The target is a phage protein from Weissella; the sequence may be one domain of it.

Target sequence: MKAIKKPIPVDVWQAVAEKQFNGKTFIVIDGADPDEVKKLVAEGYKSIGNQKDLHFEVETLEGTMRGEIDDYLVRGVQGELYVIKKYIFEQTYDVIG

Starting antibody Fv, heavy chain (HC) and light chain (LC), each numbered sequentially: VH: QVQLVQSGGGLVQPGGSLRVSCAASGFTIGDYGMDWVRQAPGKGFEWVGRSGREEHGGTTEYAASVRGRFTISRHTSEDLLYLELNTVKTEDTAVYFCARHSVTRTPKKPRSSGLGIWGQGTMVTVSS VL: DIQMTQSPSSVSASVGDRVIITCRASQGINNKLAWYQQKPGRAPRLLIYDASNLYSGVPSRFSGRGSGTEFTLTINSLQPEDFATYYCQQRFHSSYTFGGGTKVEIK

A model of the two together, with the target as the first chain:
Amino acid sequence: MKAIKKPIPVDVWQAVAEKQFNGKTFIVIDGADPDEVKKLVAEGYKSIGNQKDLHFEVETLEGTMRGEIDDYLVRGVQGELYVIKKYIFEQTYDVIG
Amino acid sequence: QVQLVQSGGGLVQPGGSLRVSCAASGFTIGDYGMDWVRQAPGKGFEWVGRSGREEHGGTTEYAASVRGRFTISRHTSEDLLYLELNTVKTEDTAVYFCARHSVTRTPKKPRSSGLGIWGQGTMVTVSS
Amino acid sequence: DIQMTQSPSSVSASVGDRVIITCRASQGINNKLAWYQQKPGRAPRLLIYDASNLYSGVPSRFSGRGSGTEFTLTINSLQPEDFATYYCQQRFHSSYTFGGGTKVEIK
Repeated sequence: MKAIKKPIPVDVWQAVAEKQFNGKTFIVIDGADPDEVKKLVAEGYKSIGNQKDLHFEVETLEGTMRGEIDDYLVRGVQGELYVIKKYIFEQTYDVIG
Repeated sequence: QVQLVQSGGGLVQPGGSLRVSCAASGFTIGDYGMDWVRQAPGKGFEWVGRSGREEHGGTTEYAASVRGRFTISRHTSEDLLYLELNTVKTEDTAVYFCARHSVTRTPKKPRSSGLGIWGQGTMVTVSS
Repeated sequence: DIQMTQSPSSVSASVGDRVIITCRASQGINNKLAWYQQKPGRAPRLLIYDASNLYSGVPSRFSGRGSGTEFTLTINSLQPEDFATYYCQQRFHSSYTFGGGTKVEIK
């Protein structure tokens, strides 16, 4: 038997690098306002590392998962957070909004 | 009923290669995050790597000590998880465990509740 | 990496004793700490997750406390089947790290 999953929309954000006034680079969640970022942090998102190892990590159903700059943070249909590599996202998702 | 059964392992020379297998029964391996963890004789545990769910692209992450030498892969339709050990060193000698992340079924924030299901372990000995 | 330090490395105890095991993280890990039990020649068994939550099937004589950098596992009224080695593990970073273990032995 073969099947195709129902196409249920999910919330996604790209983790991007931004340079701050002091010249340091930080990871920001592109398109998330400050209240959404606070919510994501409460749900287990965090940025980690110094300027040579800057990345993010997320508490997920699969454990604590590492994401790199430009990877995607997704809130799934059950409200769970997870990480998708940029190249995999581009192959498997359609952006609709 | 829910279990992980390991196979493979044994003696391998430094610089050689070996594959350890992990078979799931009572659940679909593709629905869970899976870790490899090792325990050197008489020592504690070292996390080796993680394989994510196929739904999320099946991404892998490795400990620095094994990155570039070890590969985690799945044969999801057969409920199999593999660890390929390449370019092995004597410090890779350990019992290797596969483990499944268990999920808290509470409705609010479903997450891993830790490594709740473990295989029985497979000994890998790296010796000349 | 986050270093996890357990103490004591071993404890001798009798059936019925209260045993307390301590785990310290080299940096804050919120409540993202798990406790495991391992008997010789066996795989570990998850006891406690998120510092204080009892995993399914684990007897209530096991309890966990702590947050930040300091955590304890308590065994109230030690039973014969509790003689084992206990490990803490941080789940805060993706690269999991474990404590060195605490062996609980028959006195």

Every structure and every change in binding described here is computed, by a model that scores predicted interfaces, and none has been measured.

The first design carries two HC mutations, H56K in CDR-H2 and S112M in CDR-H3. It is predicted to bind much more weakly than the starting antibody, which remains the current lead. In the lead, the side chain of HC His56 hydrogen-bonds to the target's Glu62 and rests against its Tyr82, while HC Ser112 pairs backbone to backbone with the target's Thr60. With Lys56 and Met112 the model can't place the binder with confidence, so there are no new contacts to compare. Both new side chains are longer than the old ones and may fit poorly, but the two mutations can't be separated.

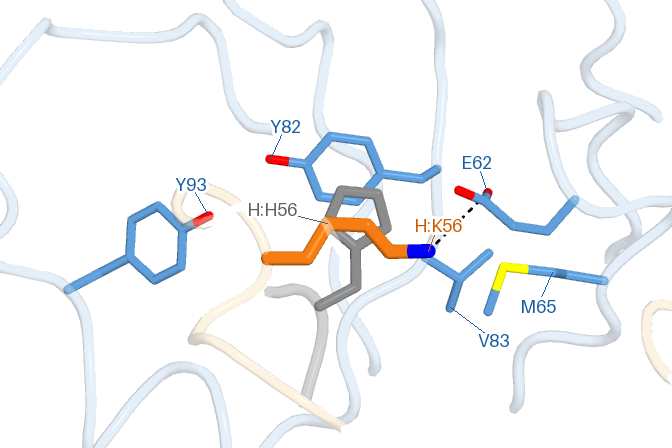
H56K in HC CDR-H2, with the old side chain in gray, the new one in orange and target residues Glu62, Met65 and Tyr82 in blue. These views use one predicted model apiece and draw its polar contacts as dashes; the discussion ignores those that don't recur across predictions.

The next design has one mutation, Y96W in CDR-L3. It is predicted to bind more weakly, and the current lead stands. LC Tyr96 makes only slight contact with the target's Gly63 and Thr64, and Trp96 does no better, grazing Gly63 alone. The larger differences lie on the heavy chain. HC His56 loses its hydrogen bond to Glu62, HC Arg111 its salt bridge with Glu59, and HC His101 its packing on Gly63. New hydrogen bonds form from HC Gly33, His56 and Ser112, apparently without making up the loss. The bulkier indole may be shifting the chains slightly.

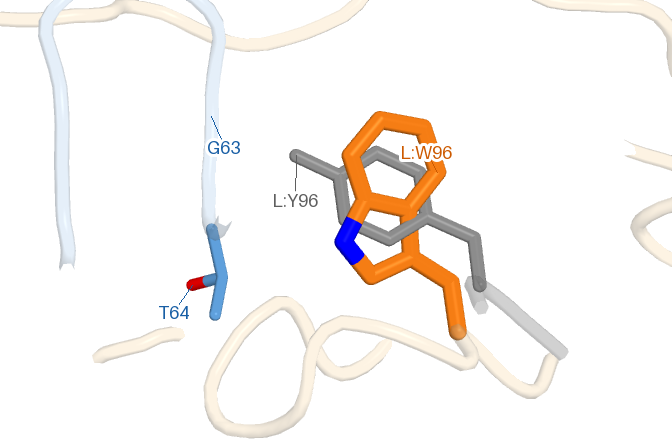
Y96W in LC CDR-L3, beside target residues Gly63 and Thr64.

S94D, also in CDR-L3, is the following mutation. The design is predicted to bind much more weakly, so the current lead is unchanged. LC Ser94 is a busy residue: both its backbone and its side chain hydrogen-bond to the target's Glu57, and it packs on Thr64 and Met65. With aspartate there, no reliable placement emerges. A likely reason is charge, since Asp94 would bring a second negative group up to Glu57.

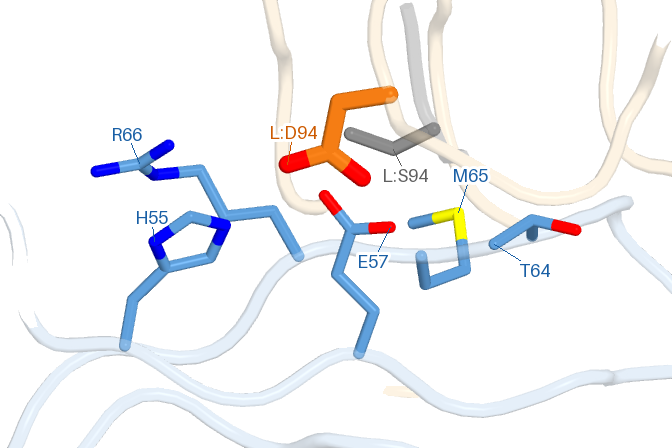
S94D in LC CDR-L3, laid onto the earlier design's pose, near target residues Glu57, Thr64 and Met65.

Two mutations come together in the next design: G52K in HC CDR-H2 and F92Y in LC CDR-L3. It is predicted to bind much more weakly, and the current lead holds. HC Gly52, with no side chain, lies close to the target's Glu62 and Met65 but does little there. LC Phe92 does more, packing on the target's Lys46 and hydrogen-bonding to it through its backbone. The model finds no trustworthy arrangement for the double mutant, and nothing shows which mutation is responsible.

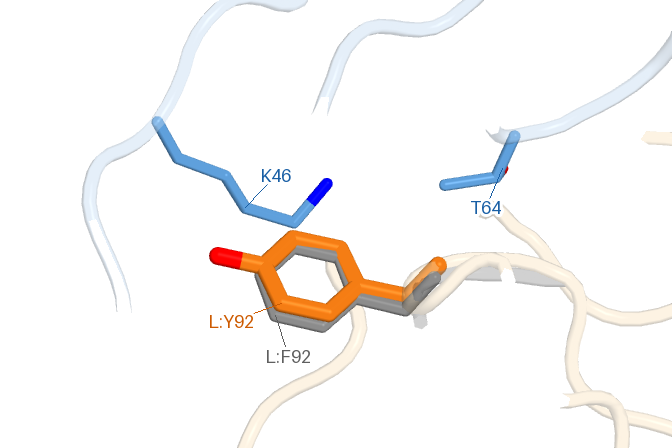
F92Y in LC CDR-L3, laid onto the earlier design's pose, near target residues Lys46 and Thr64.

G52N returns to HC position 52, this time alone. The design is predicted to bind more weakly than the current lead, which is kept. Asn52 does gain packing on the target's Met65, but HC Arg50 gives up its own packing on that residue. HC His56 also loses its hydrogen bond to Glu62, and HC His101 its packing on Gly63. A few contacts appear elsewhere, including HC Ser112 on Leu61. The small polar side chain probably adds too little to pay for what its neighbors lose.

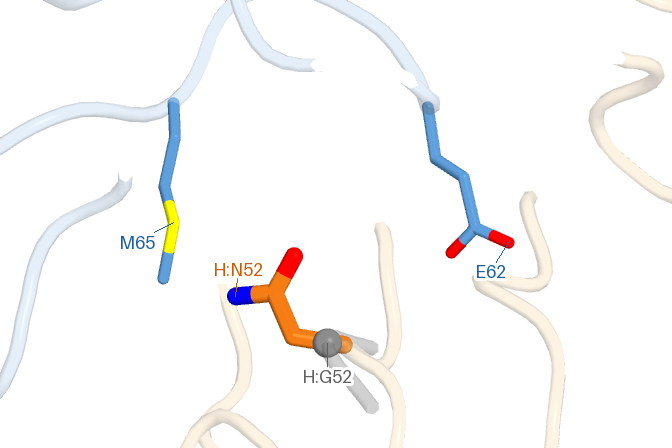
G52N in HC CDR-H2, facing target residues Glu62 and Met65.

The next pair, both in HC, is H56R in CDR-H2 and H101E in CDR-H3. This design is predicted to bind much more weakly and leaves the current lead in place. Both histidines serve the target's Glu62: His56 hydrogen-bonds to it, and His101 packs on it and on Gly63 while its side chain hydrogen-bonds to the Glu62 backbone. With both replaced, the predicted placement is unreliable. Glu101 would set one negative charge near another, which may contribute, though the share of each mutation is unknown.

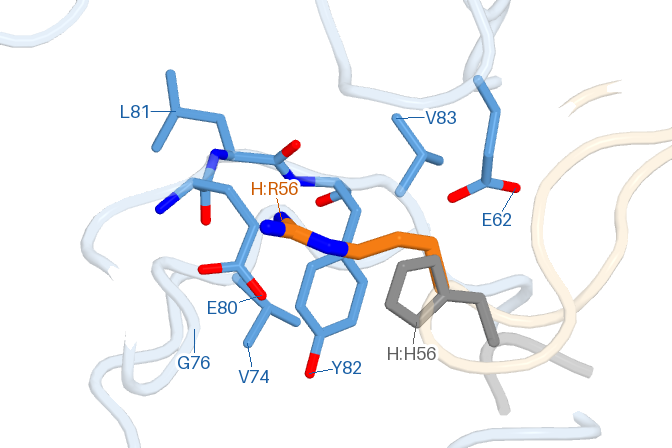
H56R in HC CDR-H2, laid onto the earlier design's pose, near target residues Glu62, Glu80 and Tyr82.

F92W changes LC position 92 by itself. The design is predicted to bind more tightly, and it becomes the current lead, so Trp92 is carried forward. Like Phe92, Trp92 packs on the target's Lys46 and keeps the backbone hydrogen bond to it. The wider aromatic ring can cover more of the lysine's long side chain, which may be the benefit. The gain comes even though HC Arg53 loses its salt bridge with Glu62.

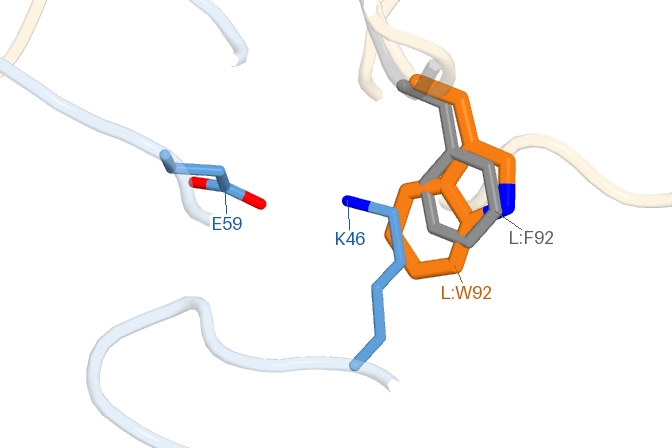
F92W in LC CDR-L3, against target residues Lys46 and Glu59.

S94Q now joins Trp92 on the light chain. The design is predicted to bind much more weakly, so the current lead remains the one with Trp92 alone. As before, Ser94 is holding Glu57 and packing on Thr64 and Met65, and as with aspartate, the model loses a confident placement. Glutamine is neutral, so charge can't be the whole story at this position. Its greater length may also be poorly tolerated where a small serine fits.

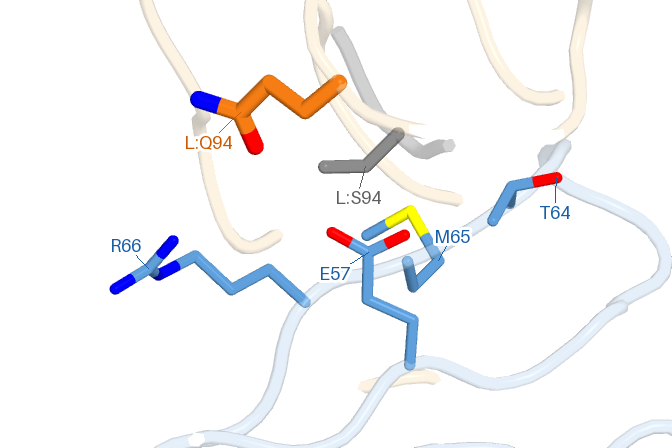
S94Q in LC CDR-L3, laid onto the earlier design's pose, near target residues Glu57, Thr64 and Met65.

Next come two mutations in HC CDR-H2, R53K and G57E. The design is predicted to bind much more weakly, and the current lead stays. Lys53 keeps what Arg53 has, a backbone hydrogen bond to the target's Glu62 and packing on it. Glu57, like Gly57, only skims the target's Ile88. Around them, HC Glu55 trades its salt bridge with Lys5 for an unfavorable closeness to Glu80, and LC His93 no longer packs on Ile48. An added acid near Glu55 may disturb this edge, but the pairing leaves that uncertain.

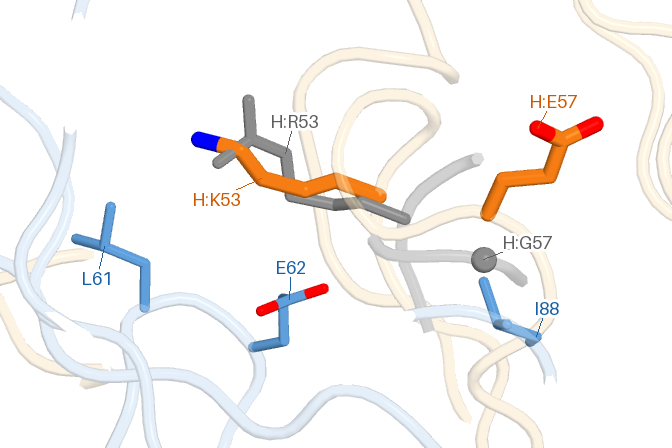
R53K and G57E in HC CDR-H2, near target residues Glu62 and Ile88.

G57K in CDR-H2 and H101Y in CDR-H3 form the next HC pair. The design is predicted to bind much more weakly, and the current lead is retained. Lys57 makes no more of Ile88 than glycine does. Tyr101 still packs on the target's Glu62 and Gly63 but lacks the side-chain hydrogen bond that His101 makes to the Glu62 backbone. HC Arg53 gains salt bridges with Glu62 and Glu80, yet the prediction still falls. The lost hydrogen bond is a possible cause, not an isolated one.

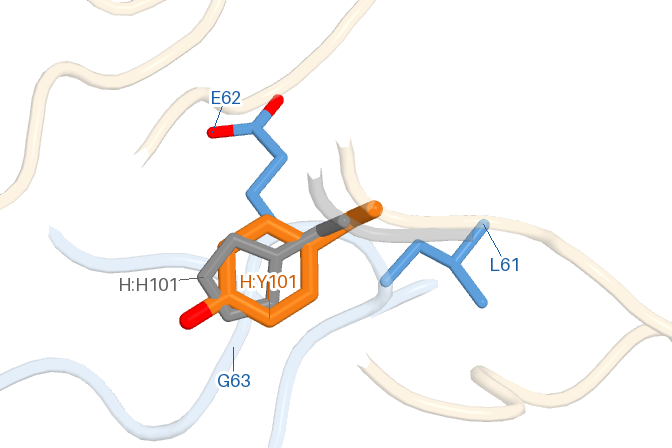
H101Y in HC CDR-H3, beside target residues Leu61, Glu62 and Gly63.

G52Y is the single mutation in the following design. It is predicted to bind more tightly and becomes the current lead, which now carries LC Trp92 and HC Tyr52. Where Gly52 offers almost nothing, Tyr52 packs on the target's Glu62 and Met65, and its side chain hydrogen-bonds to the backbone of Thr64. A large aromatic ring with a polar hydroxyl can supply both kinds of contact, which probably outweighs the costs: HC Arg50 stops packing on Met65, and HC Glu55 loses its salt bridge with Lys5.

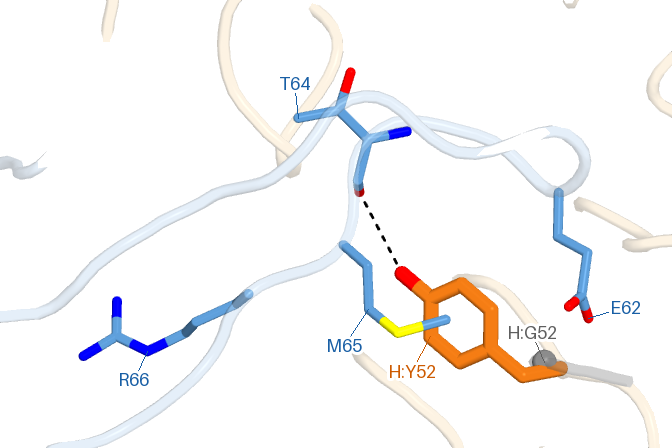
G52Y in HC CDR-H2, among target residues Glu62, Thr64 and Met65.

Two CDR-L3 mutations follow, R91A and Y96N. The design is predicted to bind much more weakly, and the current lead is unchanged. Ala91 keeps the hydrogen bond to the target's Thr64, because the backbone makes it. Asn96 loses even the light touch that Tyr96 has on Gly63 and Thr64, and HC Pro110 leaves Gln78. These modest differences don't account for so large a drop, and the two mutations remain entangled.

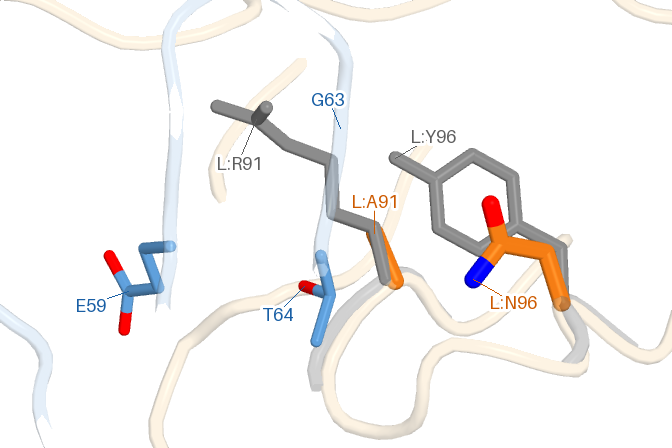
R91A and Y96N in LC CDR-L3, near target residues Glu59, Gly63 and Thr64.

The next design combines Y52F in HC CDR-H2 with Y96W in LC CDR-L3. It is predicted to bind much more weakly, so the current lead keeps both tyrosines. Phe52 still packs on the target's Glu62 and Met65 but, without a hydroxyl, can't make the hydrogen bond to the Thr64 backbone. Trp96 touches Gly63 and Thr64 as faintly as Tyr96 does. HC His101 also loses its packing on Gly63. The missing hydroxyl may matter, though Y96W, already predicted weaker alone in the starting antibody, may share the blame.

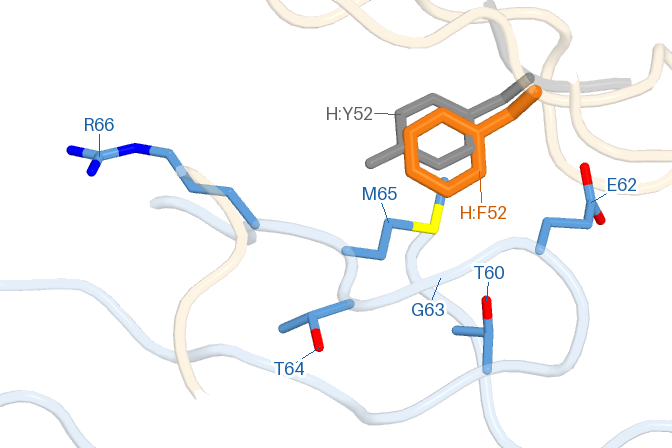
Y52F in HC CDR-H2, near target residues Glu62, Thr64 and Met65.

Y52F appears again, now with T59K, also in HC CDR-H2. The design is predicted to bind more weakly, and the current lead stands. Phe52 packs on the target's Glu62, Thr64 and Met65, again without tyrosine's hydrogen bond. Lys59 exchanges Thr59's packing on Lys85 for a side-chain hydrogen bond to the Arg66 backbone. Salt bridges return from HC Arg53 to Glu62 and from HC Glu55 to Lys5, but HC His101 loses its hydrogen bond to the Glu62 backbone. Losing polar contacts with the target's backbone may outweigh those gains.

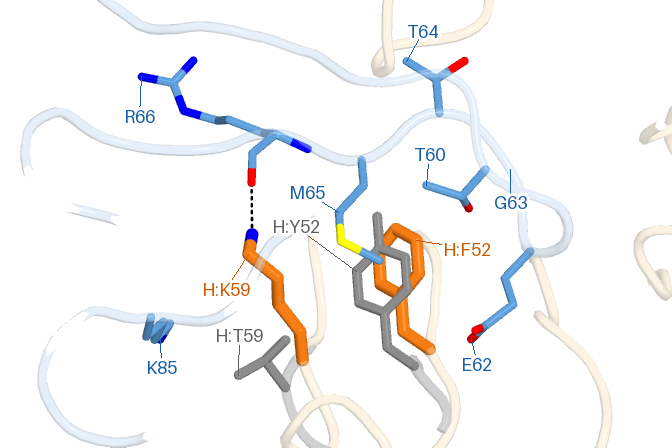
Y52F and T59K in HC CDR-H2, near target residues Thr64, Met65, Arg66 and Lys85.

R53I in HC CDR-H2 and S102D in CDR-H3 make up the next design. It is predicted to bind more tightly and becomes the current lead, carrying both mutations forward. Ile53 keeps the backbone hydrogen bond to the target's Glu62 and the packing on it. In the previous lead Arg53 had no salt bridge there, so none is given up. Neither Ser102 nor Asp102 holds steady contact with the target. LC Tyr96 gains a side-chain hydrogen bond to the Thr64 backbone, which may help, but the contacts don't show which mutation matters.

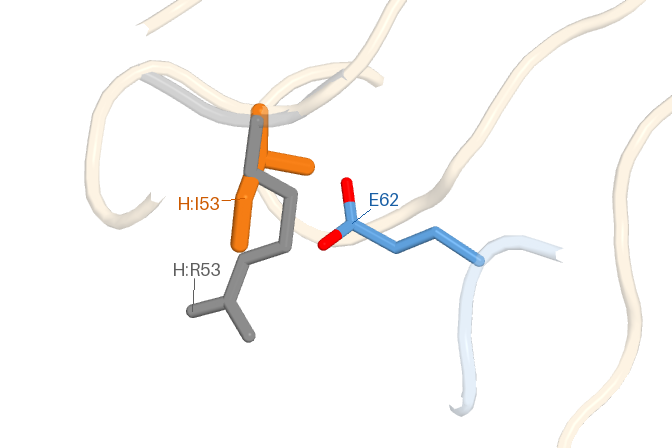
R53I in HC CDR-H2, against target residue Glu62.

That last design is the overall best, predicted to bind much more tightly than the starting antibody. It carries G52Y, R53I and S102D in HC and F92W in LC.

Best design, HC and LC: VH: QVQLVQSGGGLVQPGGSLRVSCAASGFTIGDYGMDWVRQAPGKGFEWVGRSYIEEHGGTTEYAASVRGRFTISRHTSEDLLYLELNTVKTEDTAVYFCARHDVTRTPKKPRSSGLGIWGQGTMVTVSS VL: DIQMTQSPSSVSASVGDRVIITCRASQGINNKLAWYQQKPGRAPRLLIYDASNLYSGVPSRFSGRGSGTEFTLTINSLQPEDFATYYCQQRWHSSYTFGGGTKVEIK

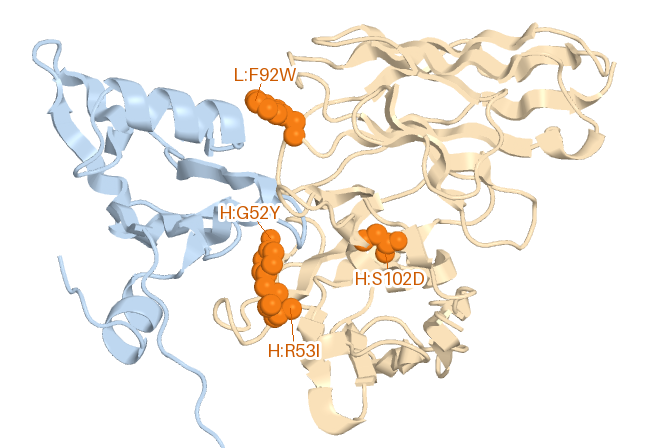
The whole complex of the best design, with the target in pale blue, the binder in pale orange and the changed side chains as orange spheres.

What the predictions favor is a binder that grips the target's stretch from Glu57 to Met65 and also covers Lys46. At HC 52 they favor a large aromatic that can also hydrogen-bond: tyrosine gains, asparagine alone falls short, and phenylalanine and lysine fail only in company. At LC 92 a broad aromatic suits Lys46, with tryptophan ahead of phenylalanine. LC 94 is best left as serine, since aspartate and glutamine each fail alone. At HC 53 isoleucine is compatible with tight predicted binding, though its own share is unresolved.

HC His56 and His101 both serve Glu62, and every design replacing either one is predicted to be weaker, always alongside another mutation. LC Tyr96 looks worth keeping, since tryptophan is weaker even alone. The main things to avoid are new acids facing Glu57 or Glu62, longer side chains at LC 94, and swaps that keep the packing but give up hydrogen bonds to the target's backbone. The first and last of these remain inferences, drawn partly from paired mutations.